User: The target is a galectin-1-like protein from Dromiciops gliroides: MPMKTVFQKLNLQPGEHMKILGDIPPDAKHFRFCLGKDEINFALHFNPRFNAYGDTKLIICTSREDAICFKSQKETHFPFVPGSRVEVGIIFEGSHFTMRLPDGFQFTYPNYLNFNKIDFFGIGGDFNLKMLDFE

The starting nanobody is: EVQLVESGGGLVQPGGSLRLSCAASGGTSSDLDIGWFRQAPGKEREFVAAIFTSRGVTAYADSVKGRFTISADNSKNTAYLQMNSLKPEDTAVYYCAKFSRSSLGDWGQGTLVTVSS

Predicted starting complex, target first:
């Protein structure tokens, strides 16, 4: 799926937070946040799936190197509701990412590609961006 | 508090260009974090482009990338949206807003862009 919105030259440093506010459509199937170096190299591909790719209410996180996905991690805690406005936090900690879900639940995903900064942020799928804040 | 005023909309033929302005007044920050959104009749407001002057970051919706350019002049507290190669599907009311949590209620009044032959 093509990206709906792309931020480039972000220069996100270890320790920085992104707070992403947006609306999930009532008929949402999935959405994704991709953080990395460019369009084909993501240290984090964060993909909540409402009903997509054979998954129901499951978060998939992967890495992507030269367009090849690897190191899949599943998270079953799924506090996303179609038709609602949600806020997701992503903290680039350097060695890993911390995801803060709308209800306060947190989990981590390792920085397998060992990027020392994040320049690319892409949003795809069923997510209508309303605000992005850096901390 | 920040006031935002959009201008520059109008009627233009397909393939034409327009430049929208978003003038900010009030507030105490020298940096502009401005988003452009648009709303066509019967559709929800959608993101178009954003600029964060403090970070030197711009972003674009896929539907406008390569055709629209967002910029800012901090000395004038103004952000600009240069719209080239306009298409009928770009017809909408265009809104600017501060693109941060502290300003979620600071919409401009909008400026109508009509792309039609």
């Amino acid at each position: 799926m093509p990206m709906k919105t792309v931020f480039q030259k972000l220069n996100l440093q270890p320790g920085e937070h992104m707070k992403i506010l947006g609306d999930i459509p009532p008929d949402a199937k999935h959405f994704r946040f991709c953080l990395g170096k460019d369009e084909i190299n993501f240290a984090l591909h964060f993909n909540p799936r409402f009903n997509a790719y054979g998954d129901t209410k499951l978060i998939i996180c992967t890495s992507r190197e030269d367009a090849i996905c690897f190191k899949s991690q599943k998270e079953t805690h799924f506090p996303f509701v179609p038709g609602s406005r949600v806020e997701v936090g992503i903290i680039f900690e350097g060695s890993h990412f911390t995801m803060r879900l709308p209800d306060g639940f947190q989990f981590t995903y390792p920085n397998y590609l060992n990027f020392n900064k994040i320049d690319f942020f892409g949003i795809g799928g069923d997510f209508n961006l309303k605000m992005l804040d850096f901390e | 508090e920040v006031q935002l005023v959009e201008s520059g909309g109008g009627l233009v033929q397909p393939g034409g260009s327009l430049r929208l302005s978003c003038a900010a007044s009030g507030g105490t920050s020298s940096d502009l974090d401005i988003g452009w959104f648009r709303q066509a009749p019967g559709k929800e407001r959608e993101f178009v482009a954003a600029i964060f002057t403090s970070r030197g970051v711009t972003a674009y919706a896929d539907s406008v990338k390569g055709r629209f350019t967002i910029s800012a002049d901090n000395s004038k507290n103004t952000a600009y949206l240069q719209m080239n190669s306009l298409k009928p599907e770009d017809t909408a009311v265009y809104y600017c807003a501060k693109f941060s949590r502290s300003s979620l209620g600071d919409w401009g009044q909008g400026t109508l862009v009509t792309v039609s032959s």

How does it sit?

Reply: Structures and outcomes here are all computed, with no measurements behind them. Numbering is sequential along each chain.

The nanobody lies along the target's terminal strands. Framework Y60 and D62 form backbone hydrogen bonds with target V6 and K4, and F47 rests on target T5 and L129. In CDR2, F52, V57 and A59 cover a hydrophobic patch of target F7, L10, L132 and F134, while R55 reaches the neighboring loop. In CDR3, F99 lies across target residues 129 to 132, and L104 meets target L21 and M131.

User: What do A59W and R101Y do to the nanobody?

Reply: Computed binding goes down sharply, with no reliable pose. R101Y removes a positive charge near target K19, but A59 sits against target F7, where tryptophan may not fit.

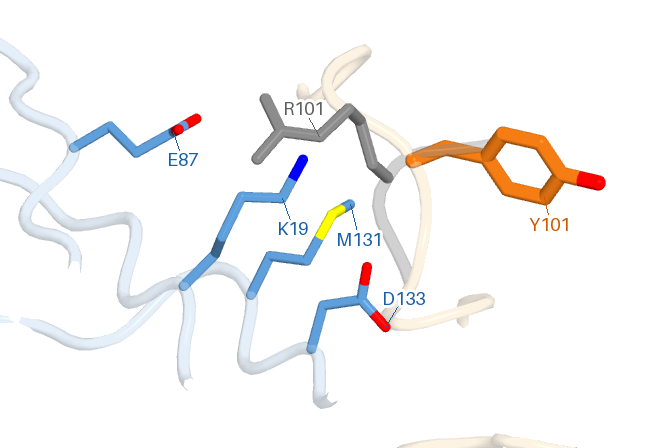
R101Y near target K19, E87, M131 and D133, with the old side chain gray, the new one orange and target residues blue. Each close-up shows one of several predicted models, with close polar atoms joined by dashes; the discussion ignores those that don't recur across predictions.

User: And A59D with F99L?

Reply: This is a large predicted loss, and the placement is uncertain. Aspartate would put a charge against target F7, while leucine shrinks the contact surface offered to target residues 129 to 132. Either could matter.

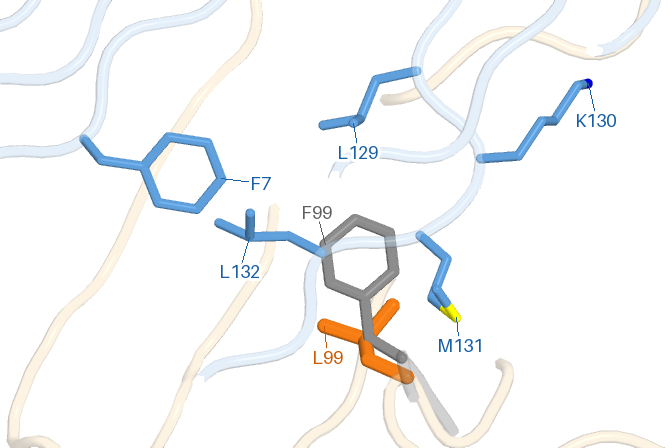
F99L laid onto the earlier pose, beside target L129, K130, M131 and L132.

User: What about F52Y and R55M?

Reply: The variant ranks far worse. Y52 still touches target F7 and F134, and trades packing on L132 for a hydrogen bond to its backbone. R55 had a salt bridge to target E16 and hydrogen bonds to the L10 and N11 backbone; methionine keeps only its packing on F134. Binder Y60 also loses its bond to target V6.

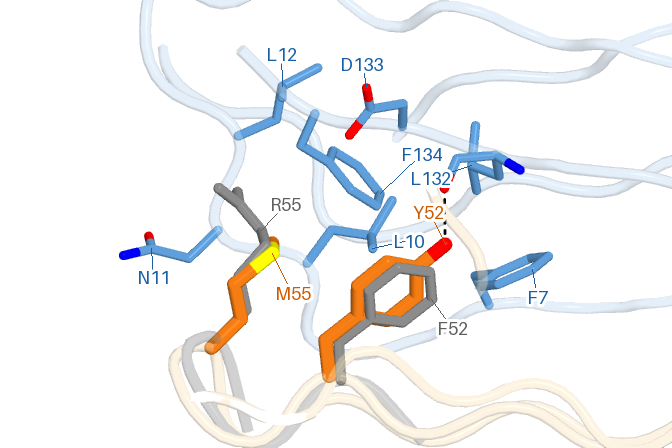
F52Y and R55M with target F7, L10, N11, L132 and F134.

User: R55D with R101K?

Reply: Predicted affinity decreases steeply, and no pose is dependable. Lysine preserves the charge at binder position 101, but aspartate reverses the one facing target E16, so repulsion is a plausible cause.

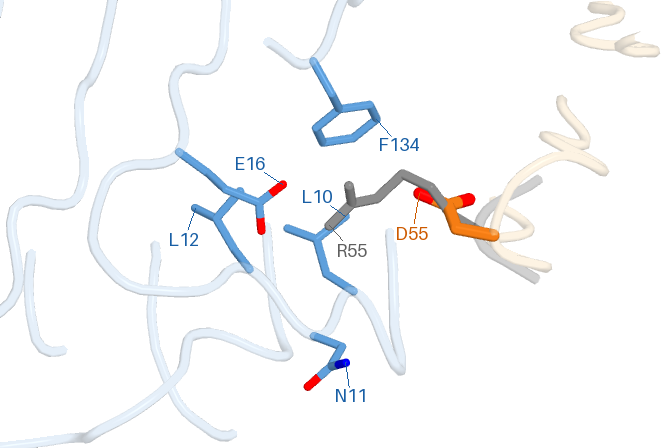
R55D laid onto the earlier pose, near target L10, N11 and E16.

User: How do F99I and S102R fare?

Reply: Computed binding goes up, making this the current lead. I99 gives up phenylalanine's broad packing but forms a backbone hydrogen bond with target L132. R102 grazes target M131, where serine had no steady contact, and binder L104 gains target R85. The smaller residue at 99 may let CDR3 settle against the strand, though neither substitution is tested alone.

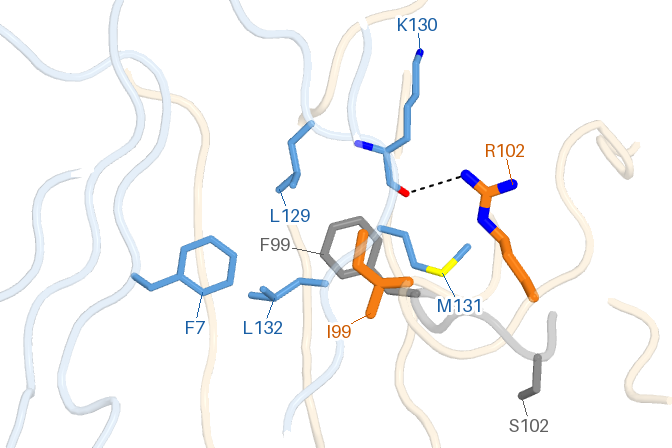
F99I and S102R with target L129, K130, M131 and L132.

User: R55Y with I99M?

Reply: The variant ranks far below the current lead and has no clear placement. Tyrosine cannot replace the salt bridge to target E16. Whether methionine preserves the backbone bond to target L132 is unreadable here.

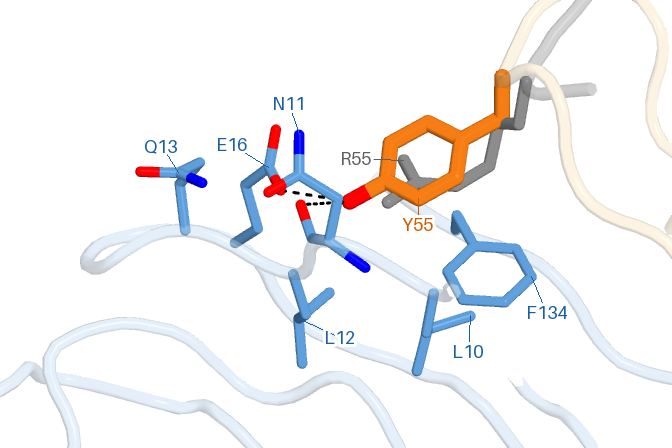
R55Y near target L10, N11, E16 and F134.

User: R55T with S100G?

Reply: A large predicted loss follows, without a trustworthy pose. Threonine is uncharged and probably too short to bridge target E16 and the loop backbone. S100 only brushes target residues 131 to 133, but glycine could loosen CDR3.

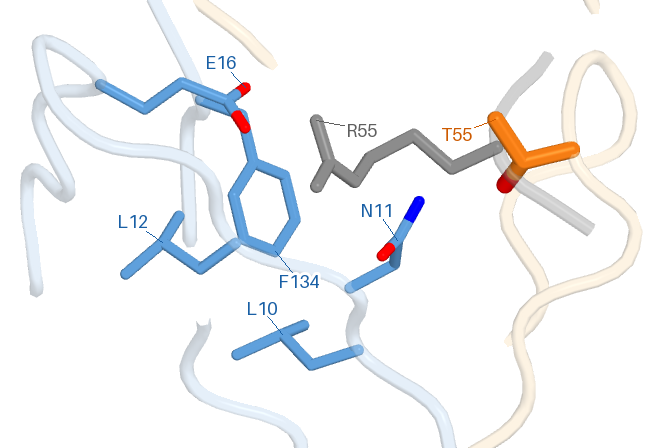
R55T laid onto the earlier pose, near target L10, N11 and E16.

User: What happens with R101M and L104W?

Reply: Predicted affinity decreases. In the current lead, R101 has a backbone-mediated hydrogen bond with target D133, whereas M101 merely skims target M131. W104 keeps M131 but loses leucine's contacts with target L21 and R85, suggesting the larger ring fits less well.

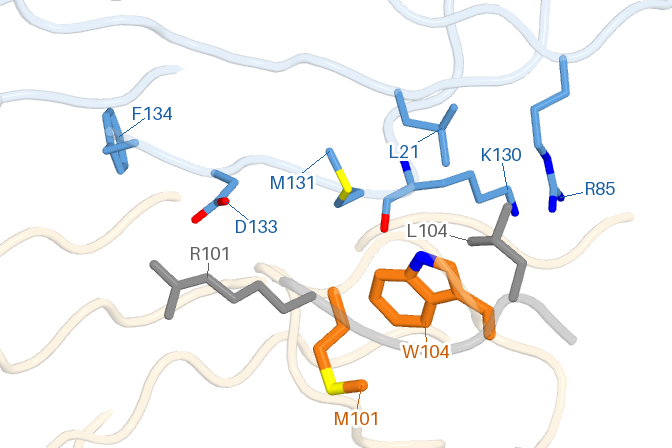
L104W and R101M with target L21, R85, M131 and D133.

User: V57A with I99Y?

Reply: Computed binding goes down a long way. A57 still touches target L10, and binder T58 gains a backbone bond to target Q8. Y99 packs against target M131 and L132 but loses the backbone pairing with L132, and binder R101 releases target D133. The ring may hold CDR3 off the strand.

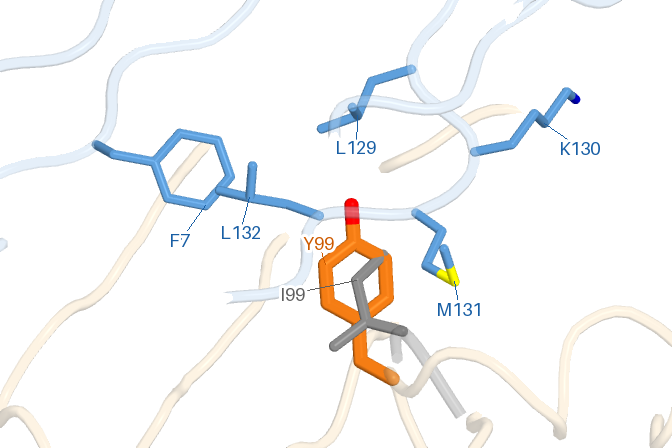
I99Y beside target K130, M131 and L132.

User: R55Y with R102K?

Reply: It ranks far worse, with the pose unresolved. R102K conserves the charge of a residue that hardly touches target M131, so losing R55's polar network is the likelier cause.

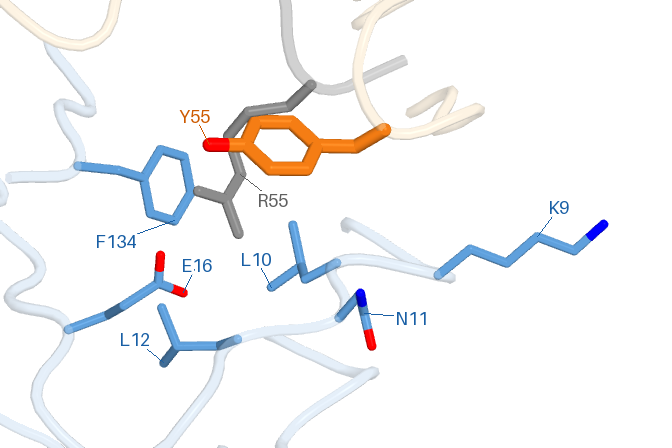
R55Y with target K9, L10, N11 and E16.

User: F52I with R55V?

Reply: Predicted affinity decreases greatly, and no convincing pose emerges. Isoleucine removes the ring lying on target F7, L132 and F134, while valine offers nothing polar to target E16 or the loop.

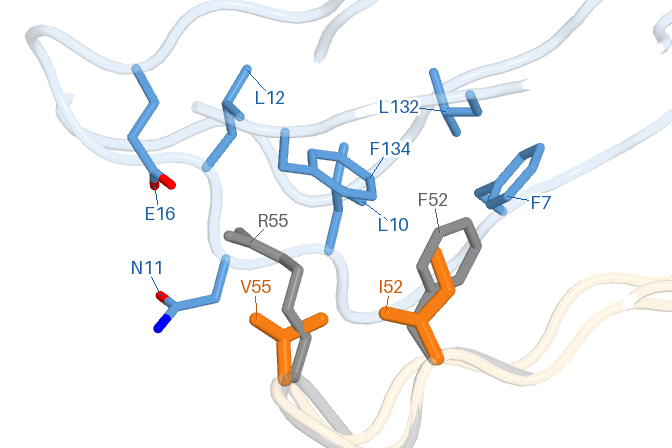
R55V and F52I laid onto the earlier pose, near target F7, E16, L132 and F134.

User: I99H with S100L?

Reply: The predicted loss is large. H99 packs on target M131 and L132 and hydrogen-bonds to the L132 backbone, but the backbone-to-backbone pairing is gone. L100 finds no steady partner. Binder R101 loses target D133 and binder L104 loses target R85, suggesting that CDR3 shifts.

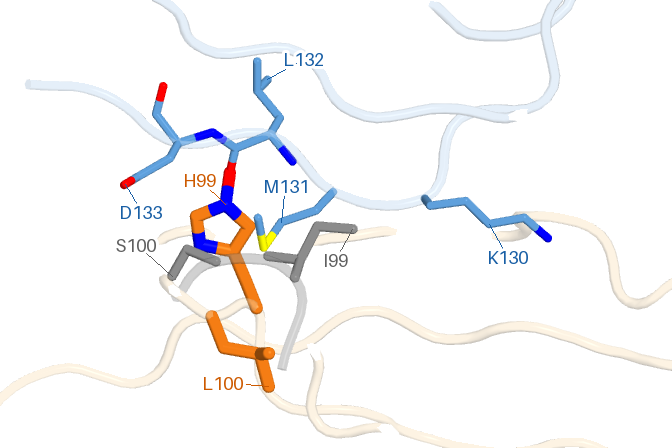
I99H and S100L with target M131, L132 and D133.

User: V57T with S100T?

Reply: This is a predicted gain and becomes the current lead. Threonine is about valine's size but carries a hydroxyl. T57 keeps target L10, adds packing on F7 and K9, and hydrogen-bonds to the K9 backbone, while binder T58 pairs with target Q8. T100 packs against target D133, which serine only brushed, although binder R101 loses its bond there. Either threonine may contribute.

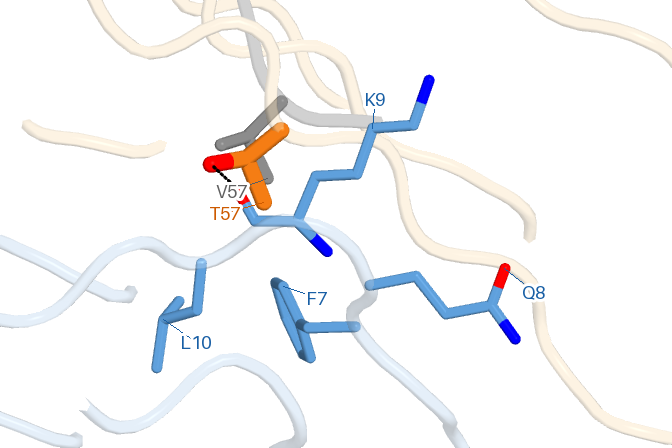
V57T with target F7, Q8, K9 and L10.

User: F52Y with T57R?

Reply: Computed binding goes down heavily, leaving no credible pose. Arginine may be too long for T57's niche among target F7, K9 and L10, and tyrosine brings a hydroxyl to the hydrophobic patch under F52.

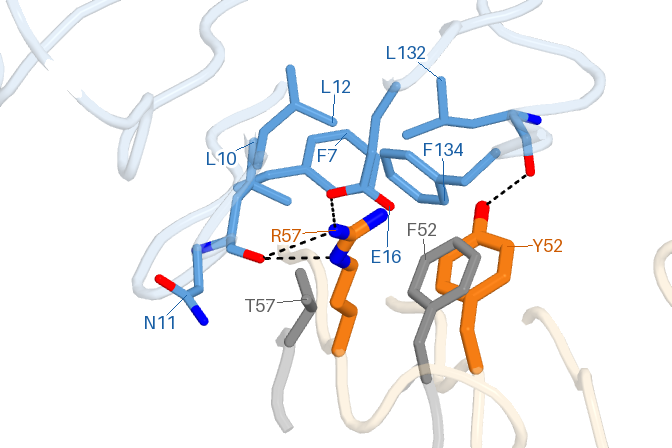
T57R and F52Y near target F7, L10, L132 and F134.

User: T58L with R102W?

Reply: Predicted affinity is about unchanged, so the current lead stays. L58 retains the bond to target Q8, which needs only backbone atoms. R102 by now forms a salt bridge with target E87 and packs on M131. Tryptophan keeps M131 and trades the bridge for packing on target L21 and R85, perhaps an even exchange.

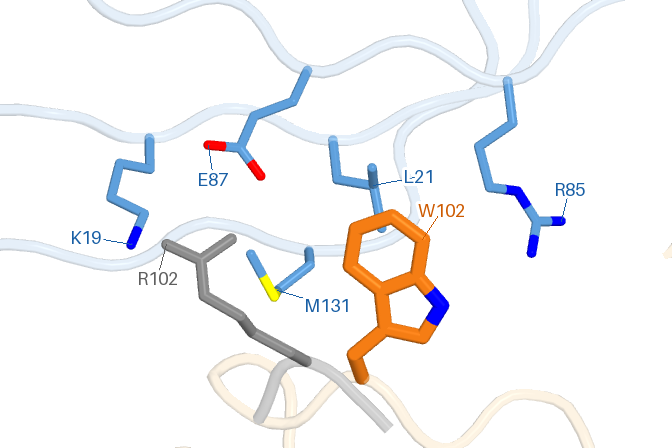
R102W with target L21, R85, E87 and M131.

User: G56Q with T57Y?

Reply: The variant ranks much worse and cannot be placed reliably. G56 skirts target Q8 and K9, and its turn may need glycine's flexibility. Tyrosine may be too bulky to reproduce T57's packing and its bond to the target K9 backbone.

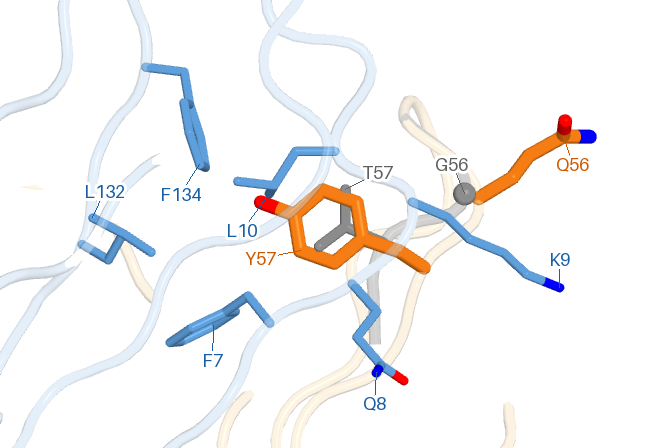
T57Y and G56Q near target F7, Q8, K9 and L10.

User: S54G with I99M?

Reply: Predicted affinity increases, and this becomes the current lead. The contacts do not explain why. Binder position 54 has no steady partner before or after, and M99, like I99 in the preceding lead, packs on target M131 and pairs with the L132 backbone. Methionine is evidently tolerated here, which points toward R55Y in the earlier loss with I99M.

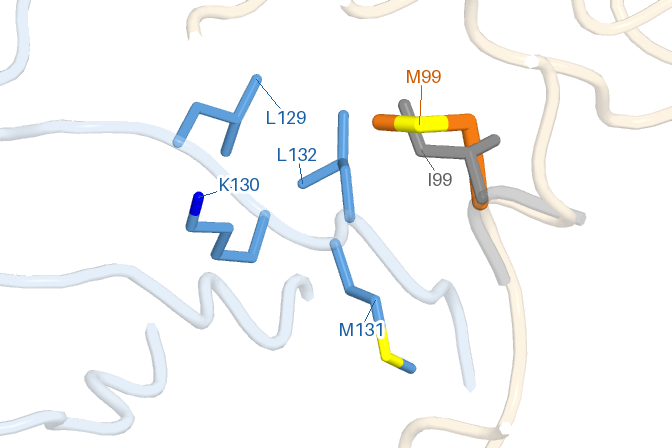
I99M beside target K130, M131 and L132.

User: R55H with T58M?

Reply: A large predicted loss results. H55 hydrogen-bonds to target E16 and the L10 backbone and packs on L10, L12 and F134, but lacks the salt bridge and the N11 bond. M58 loses the backbone pairing with target Q8. Binder T57 bonds to the Q8 backbone instead of K9 and stops packing on target F7 and K9, suggesting that CDR2 slips.

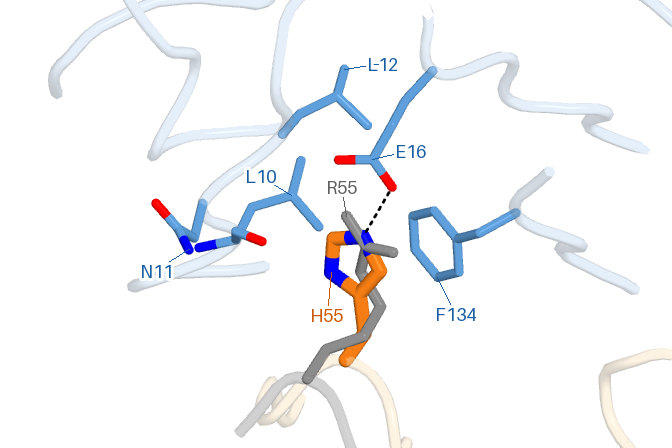
R55H with target L10, N11, L12, E16 and F134.

User: Which design is best overall, and what does this target want?

Reply: The best carries S54G, V57T, F99M, S100T and S102R, and ranks far better than the start, with a confidently predicted interface: EVQLVESGGGLVQPGGSLRLSCAASGGTSSDLDIGWFRQAPGKEREFVAAIFTGRGTTAYADSVKGRFTISADNSKNTAYLQMNSLKPEDTAVYYCAKMTRRSLGDWGQGTLVTVSS

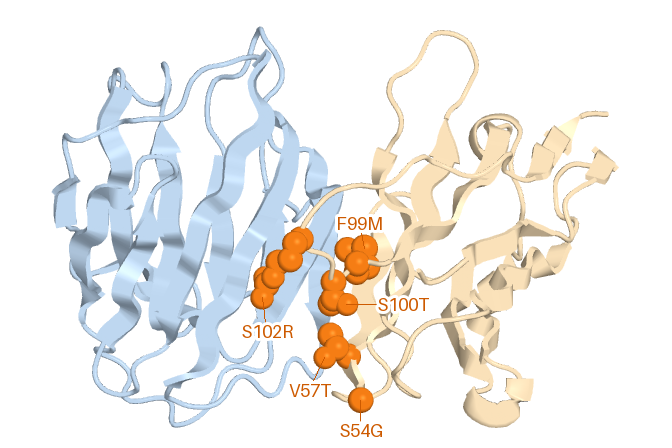
The final complex, with the target pale blue, the binder pale orange and side chains that differ from the start as orange spheres.

The predictions favor a binder that pairs with both terminal strands: binder 58, 60 and 62 with the backbone of target Q8, V6 and K4, and binder 99 with L132. Framework F37 and F47 add packing on target K130, T5 and L129.

In CDR2, they favor arginine at 55, joining target E16 to the loop backbone. Every variant replacing it ranks far worse, though each also has another substitution. The hydrophobic patch appears to suit phenylalanine at 52 and alanine at 59, with a small hydrogen-bonding threonine at 57.

In CDR3, they favor methionine or isoleucine at 99, threonine at 100 against target D133, and leucine at 104 against target L21, R85 and M131. Position 102 appears to accept arginine or tryptophan. The modelled results argue against removing R55, putting bulky residues at 57 or 59, placing a negative charge at 59, or using rings at 99, where they accompany the absence of backbone pairing with target L132.